Substitutions in a nanobody directed at a TACK group thioredoxin

The target is thioredoxin from the TACK group, possibly a single domain of the protein: MNGMTDIIELDESSFKKFVNRKTHSLVYFWAPWCNPCKHMTPIVEKISKKYGERISIGKVDVSTNPEIASKYFIAAVPTFILFKEGTILEVLVGAVAERRLESMIKGFITEEEEEEFSI

The starting nanobody, numbered sequentially and not by an antibody scheme, is: DVQLVESGGGLVQPGGSLRLSCAASGRPVSAIPMGWFRQAPGKAREFVVAIRFAGRTYDAVSLEGRFTISRDNAKNTVYLQINSLRPEDTAVYYCASPAVITSDFGTRPSDYAYWGQGTLVTVSS

Here is the predicted structure of the unmutated complex.
Amino acid sequence: MNGMTDIIELDESSFKKFVNRKTHSLVYFWAPWCNPCKHMTPIVEKISKKYGERISIGKVDVSTNPEIASKYFIAAVPTFILFKEGTILEVLVGAVAERRLESMIKGFITEEEEEEFSI
Amino acid sequence: DVQLVESGGGLVQPGGSLRLSCAASGRPVSAIPMGWFRQAPGKAREFVVAIRFAGRTYDAVSLEGRFTISRDNAKNTVYLQINSLRPEDTAVYYCASPAVITSDFGTRPSDYAYWGQGTLVTVSS
Repeated sequence: MNGMTDIIELDESSFKKFVNRKTHSLVYFWAPWCNPCKHMTPIVEKISKKYGERISIGKVDVSTNPEIASKYFIAAVPTFILFKEGTILEVLVGAVAERRLESMIKGFITEEEEEEFSI
Repeated sequence: DVQLVESGGGLVQPGGSLRLSCAASGRPVSAIPMGWFRQAPGKAREFVVAIRFAGRTYDAVSLEGRFTISRDNAKNTVYLQINSLRPEDTAVYYCASPAVITSDFGTRPSDYAYWGQGTLVTVSS
């Protein structure tokens, strides 16, 4: 068992491929000096265990990846961006309740299931 | 460096339609929310409509759906379609962009950092 294995640490070499996946990708922007991130990281890990089969979850340390943070105009951590096939679907800035983050994810996963069913 | 340039304003008759353009440089219009504001003579700058990720839009309810925002990512341009023009729509129209990525639509001028110089729309009787 290792919950950490469901969250992929991203850098410039791996970021583009990760967000261009055909499935949903959640990217968690954080930093070691970010006190609110200390509360959010365990929440992201919990969500990764629950939704990891349906959604890819990665994290970006903005202190070591300033160019990725700049590309997406990140000025605050934590920030969460949901991608699909390189397209930004939703953004949450700042620490958020677990329910808010989970609700965002479930909304998009449910939408995808309905589209597949209607074929 | 971010620059926004509005165009397409002019004199129109009531009931007419007009499309304004906002050409952006230094920033992809697809990567951050964009908005339109207007300022009538002697009044404060007011929110018209905004567009954010996945093409989601939000417009001022008082404008009764007459104002539609869209964008062309290839031309890096945002548009404002104005239908059923009324004399009270006479104003300078501004497009705007926030400095940083945001969770929600910005509906106040203070939510935006970059502004064009504006384009004048005059609706005559």

Every structure and binding outcome described here comes from computational prediction, not from measurement.

Round 1 tries Phe53→Val in the nanobody's CDR2, where the phenylalanine rests against strand residues Ile88 and Val91 of the target. Modelled binding drops, and the starting design is kept. The variant cannot be placed on the target with confidence. Valine is also hydrophobic, but it is probably too short to cover these two side chains as a ring does.

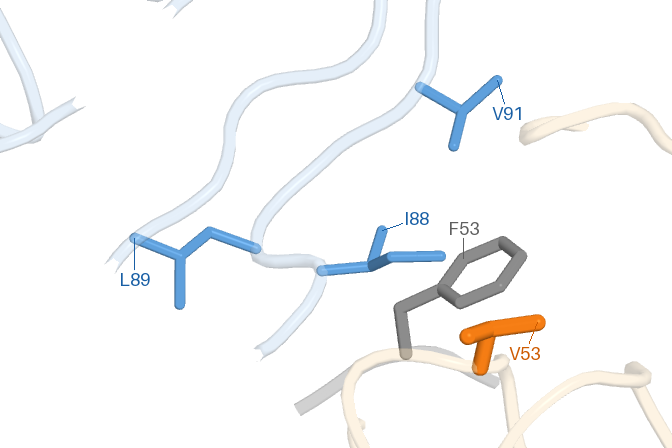
Phe53→Val overlaid on the earlier pose near target Ile88, Leu89 and Val91, with the old side chain gray, the new one orange and target residues blue. Throughout, dashed lines are the polar contacts of just the one model drawn; the text counts only contacts that most of the models share.

Round 2 combines Ala31→Ile in CDR1 with Phe53→Tyr. The alanine only grazes target Phe73, while Phe53 lies on target Ile88 and Val91. Calculations indicate that the pair strongly favors complex formation, and both substitutions are carried forward. Ile31 reaches target Tyr72, Phe73 and Ile88, Tyr53 keeps the earlier ring contacts, and the nanobody's Pro28 now meets Phe73. Fuller burial of this hydrophobic patch is a plausible cause, although neither substitution is tested alone.

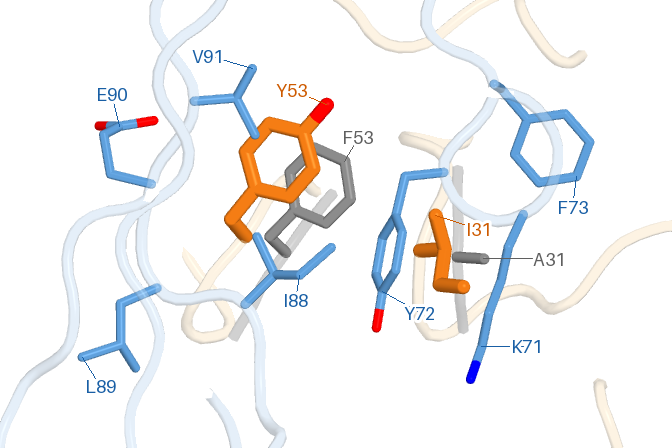
Ala31→Ile and Phe53→Tyr beside target Tyr72, Phe73, Ile88 and Val91.

Round 3 makes Pro98→Val at a CDR3 position with no consistent target contact. As far as predicted binding goes, the substitution is beneficial, and it is retained. Val98 also stays clear of the target, so contacts do not explain the gain. Releasing proline's backbone constraint may let the loop settle more favorably.

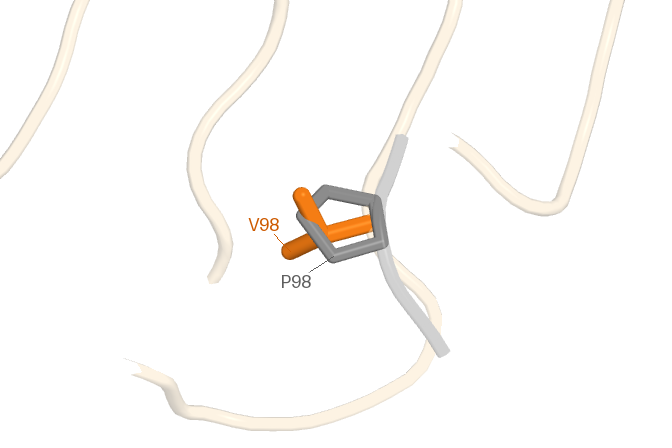
Pro98→Val, with no target residue close enough to be drawn.

Round 4 introduces Ile32→Asp in CDR1, replacing a side chain that leans on target Phe73. The variant is predicted to perform far worse than the best design so far, and Ile32 stays. No reliable bound arrangement emerges. A carboxylate is costly to strip of water, and a phenyl ring probably offers it little in return.

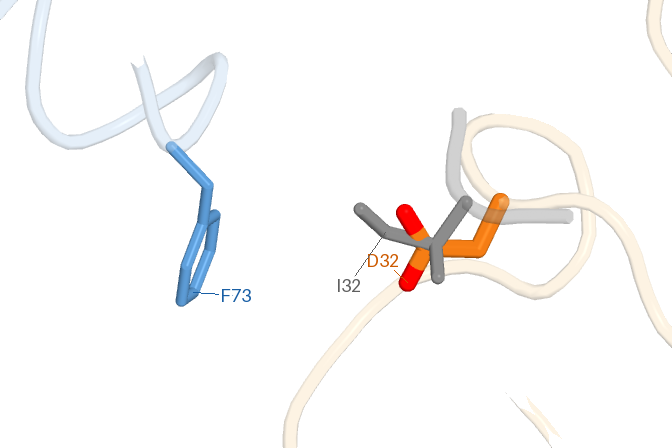
Ile32→Asp next to target Phe73.

Round 5 tries Arg56→Asn in CDR2. The arginine forms a salt bridge with target Glu90, hydrogen bonds to the backbone of target Leu89 and lies against target Phe108. Binding falls in the model, and the substitution is dropped. Asn56 makes no lasting contact with the target. A short, neutral side chain may be less suited than a long, positive one to this spot near Glu90.

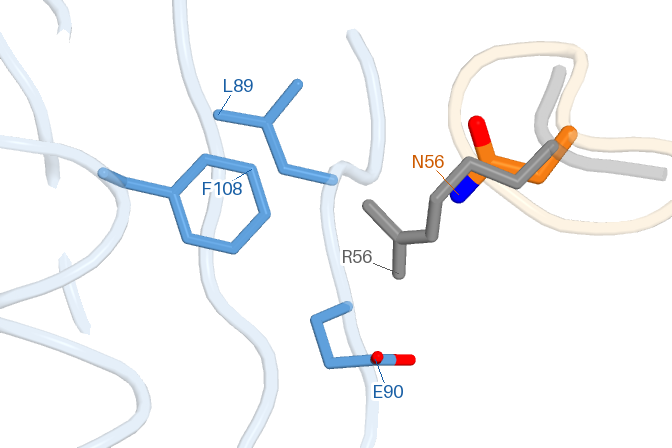
Arg56→Asn with target Leu89, Glu90 and Phe108.

Round 6 combines Gly26→Val and Ile31→Thr in CDR1 with Ile101→Arg in CDR3. Gly26 brushes target Phe73, and Ile31 contacts target Tyr72 and Ile88. Ile101 sits among target Tyr72, Phe73, Ile74, Ile81 and Val91, with a backbone-to-backbone hydrogen bond to Phe73. Calculations indicate that the set strongly disfavors complex formation, and none of it is kept. The variant has no dependable docked position. Putting a charge into the nonpolar site around residue 101 is a likely cause, but the other two substitutions could contribute.

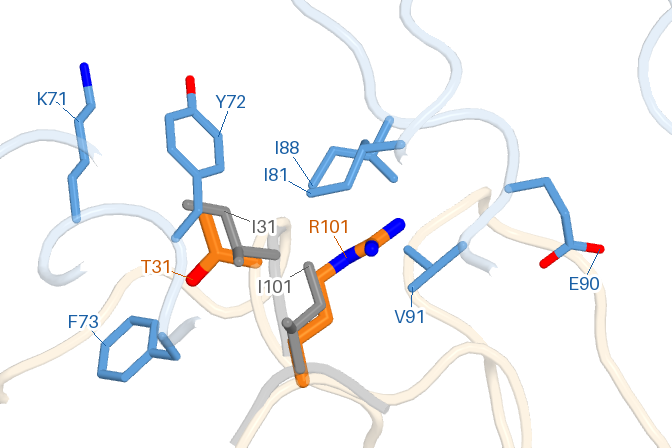
Ile31→Thr and Ile101→Arg overlaid on the earlier pose near target Tyr72, Phe73, Ile81, Ile88 and Val91.

Round 7 makes Arg52→Ser in CDR2, where the arginine pairs with target Glu90 in a salt bridge. For predicted binding, the substitution is highly detrimental, so Arg52 remains. The model no longer settles on a trustworthy complex. Serine has neither the charge nor the reach of arginine, which suggests that this ion pair helps anchor the nanobody.

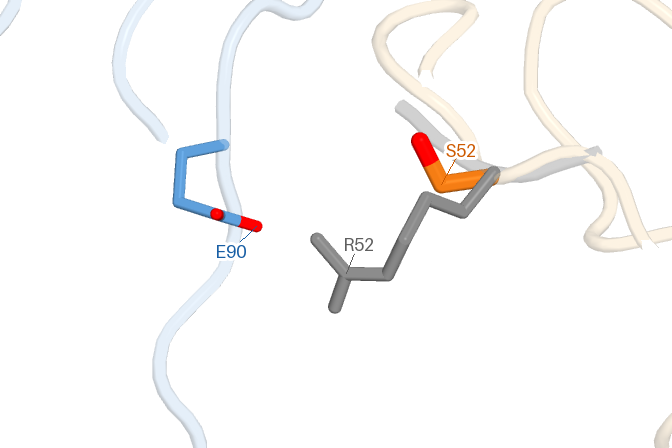
Arg52→Ser overlaid on the earlier pose beside target Glu90.

Round 8 introduces Gly106→Pro at a CDR3 position that has no stable contact with the target. The variant is predicted to outperform the best design so far and takes its place. Pro106 makes no stable contact either, and the nanobody's Arg56 loses its salt bridge to target Glu90, so the contacts do not account for the improvement. Proline may stiffen the loop in a shape suited to binding.

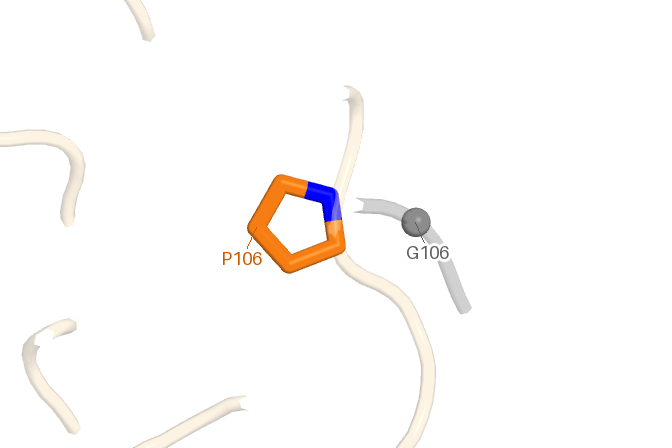
Gly106→Pro, with no target residue near enough to appear.

Round 9 tries Arg27→Phe in CDR1, where the arginine lies against target Phe73. Modelled binding drops sharply, and Arg27 is kept. Phe27 still touches Phe73, while the neighboring Pro28 of the nanobody no longer does. That small difference hardly explains so large a loss. Arginine may suit the position because it can rest on a ring while keeping its charged tip in water.

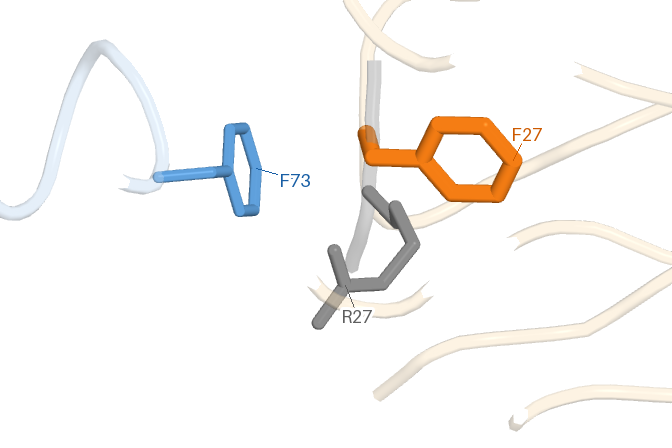
Arg27→Phe beside target Phe73.

Round 10 combines Ile31→Gln, Tyr53→Phe and, in CDR3, Arg108→Glu. Ile31 contacts target Tyr72, Phe73 and Ile88, Tyr53 contacts target Ile88, Glu90 and Val91, and the nanobody's Arg108 has no regular partner on the target. Calculations indicate that the combination is strongly unfavorable to complex formation, and it is discarded. Gln31 only skims target Lys71, Tyr72 and Phe73, and Pro28 comes away from Phe73. Phe53 keeps Ile88 and Val91 but not Glu90, and Glu108 remains out of contact. Poorer hydrophobic packing at position 31 would fit round 2, but the three effects cannot be separated.

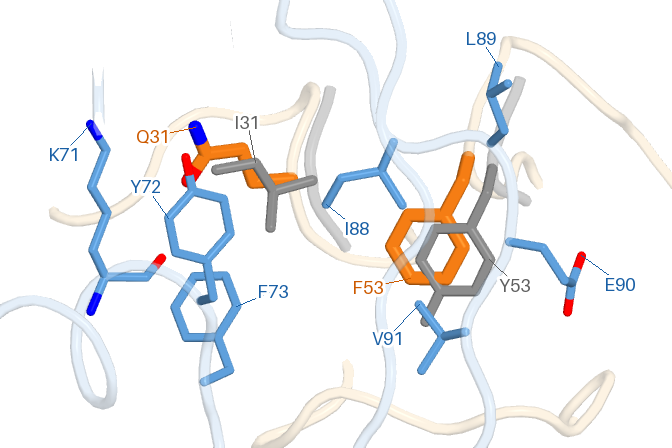
Ile31→Gln and Tyr53→Phe with target Lys71, Tyr72, Phe73, Ile88, Glu90 and Val91.

Round 11 makes Ser103→Asp in CDR3. The serine touches target Leu92 and hydrogen bonds to the backbone of target Val93. In terms of predicted binding, the substitution is detrimental, and it is not adopted. Asp103 keeps the hydrogen bond and contacts Val91, Leu92 and Val93, while the nanobody's Arg56 regains its bonds to target Leu89 and Glu90. The added contacts leave the loss unexplained, though a charge against this nonpolar strand may cost more than they provide.

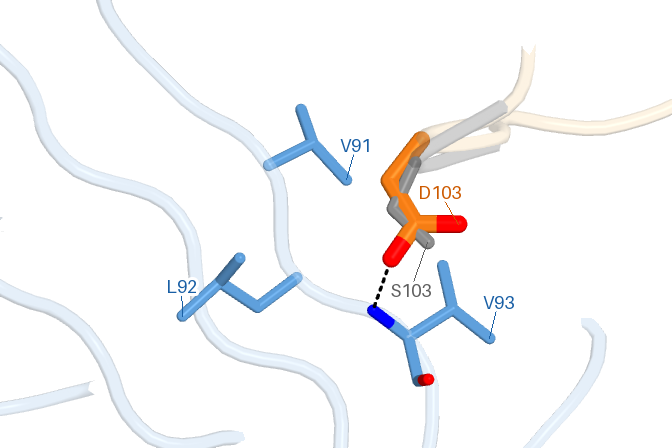
Ser103→Asp along target Val91, Leu92 and Val93.

Round 12 introduces Ser103→Pro, replacing the same serine that meets target Leu92 and the Val93 backbone. The variant is predicted to fare far worse than the best design so far, and serine again stays. Pro103 rests on target Val91 and Val93 without the hydrogen bond. New hydrogen bonds from the nanobody's Tyr53 to target Glu90 and the Val91 backbone do not make up the difference. Proline can donate no hydrogen bond and may distort the loop, so the site seems to prefer a small, neutral, polar residue.

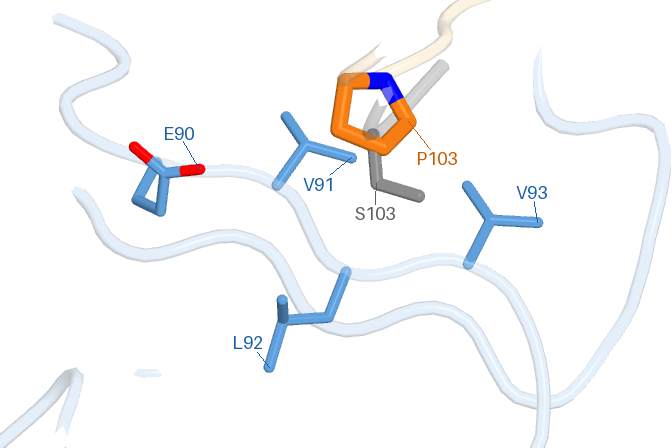
Ser103→Pro with target Glu90, Val91, Leu92 and Val93.

Round 13 tries Ala99→Gly in CDR3, where the alanine makes only glancing contact with target Phe73. Modelled binding holds about steady, and Ala99 is left in place. Gly99 is equally marginal to the interface, suggesting that the methyl group contributes little.

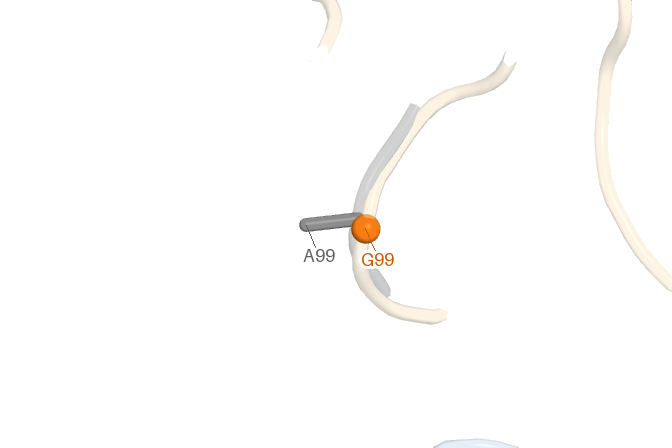
Ala99→Gly, with no target residue within drawing distance.

Round 14 pairs Arg56→Leu with Ser103→Ala. Arg56 at this stage lies on target Phe108 and forms a salt bridge with target Glu111, while Ser103 contacts target Leu92 and bonds to the Val93 backbone. Calculations indicate that the pair greatly disfavors complex formation, and both are rejected. Leu56 has no persistent target contact, Ala103 scarcely reaches target Val91, and the nanobody's Arg52 loses its salt bridge to target Glu90. The loss of polar interactions at both CDR2 and CDR3 probably matters, but the share of each substitution is unknown.

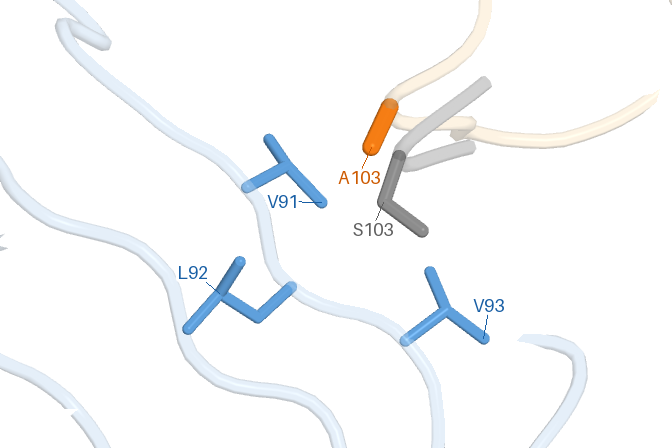
Ser103→Ala beside target Val91, Leu92 and Val93.

Round 15 combines Ile32→Leu, Arg56→Lys and Ile101→Leu. Ile32 leans on target Phe73, and Arg56 engages target Phe108 and Glu111. Ile101 contacts target Phe73, Ile74, Ile81 and Val91 and pairs with the Phe73 backbone. As far as predicted binding goes, the set is beneficial, and all three are carried forward. Leu32 keeps the Phe73 contact, and Leu101 keeps the backbone bond while its packing narrows to Ile81 and Val91. Lys56 has no steady partner, and Pro28 leaves Phe73. Contacts therefore do not explain the gain, and no single substitution can be credited. Each preserves the chemical class of its position, and the leucines may simply fit with less strain.

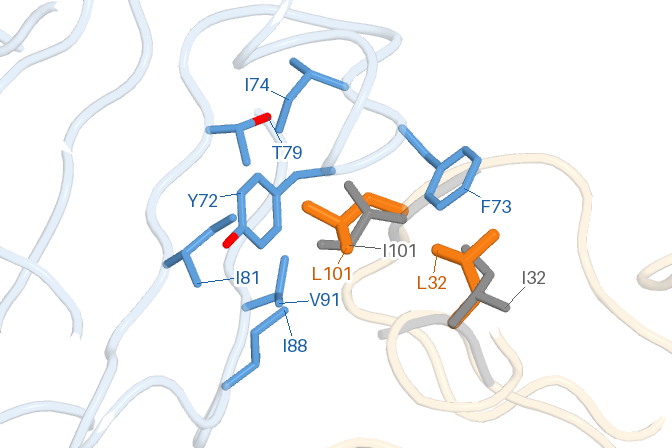
Ile32→Leu and Ile101→Leu with target Phe73, Ile74, Ile81 and Val91.

The best design overall carries Ala31→Ile, Ile32→Leu, Phe53→Tyr, Arg56→Lys, Pro98→Val, Ile101→Leu and Gly106→Pro. It is predicted to bind far better than the starting nanobody, with a confidently modelled interface. Its sequence is: DVQLVESGGGLVQPGGSLRLSCAASGRPVSILPMGWFRQAPGKAREFVVAIRYAGKTYDAVSLEGRFTISRDNAKNTVYLQINSLRPEDTAVYYCASVAVLTSDFPTRPSDYAYWGQGTLVTVSS

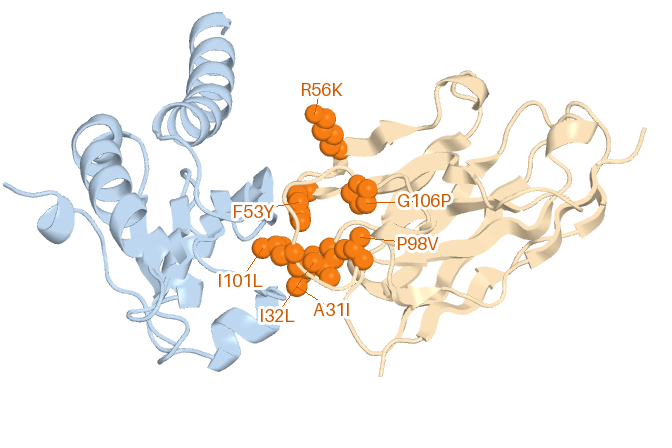
The whole final complex, with the target pale blue, the nanobody pale orange and side chains that differ from the start as orange spheres.

The predictions favor a binder that covers the hydrophobic surface formed by target Tyr72, Phe73, Ile81, Ile88 and Val91. This calls for large aliphatic residues at nanobody positions 31, 32 and 101, an aromatic ring at 53 and retention of arginine at 27. In the final model, Val100 also rests on target Ala75, and residues 101 and 54 form backbone hydrogen bonds to target Phe73 and Ile88, respectively. Beside this surface, the predictions favor Arg52 paired with target Glu90 and a small, neutral serine at 103 against target Leu92 and Val93. Position 56 appears to suit a long, positive residue even without a fixed partner, and Val98 and Pro106 are favored without steady target contact. The models argue against charged or polar residues in the hydrophobic core, shortening residues 52 or 53, phenylalanine at 27, and aspartate or proline at 103.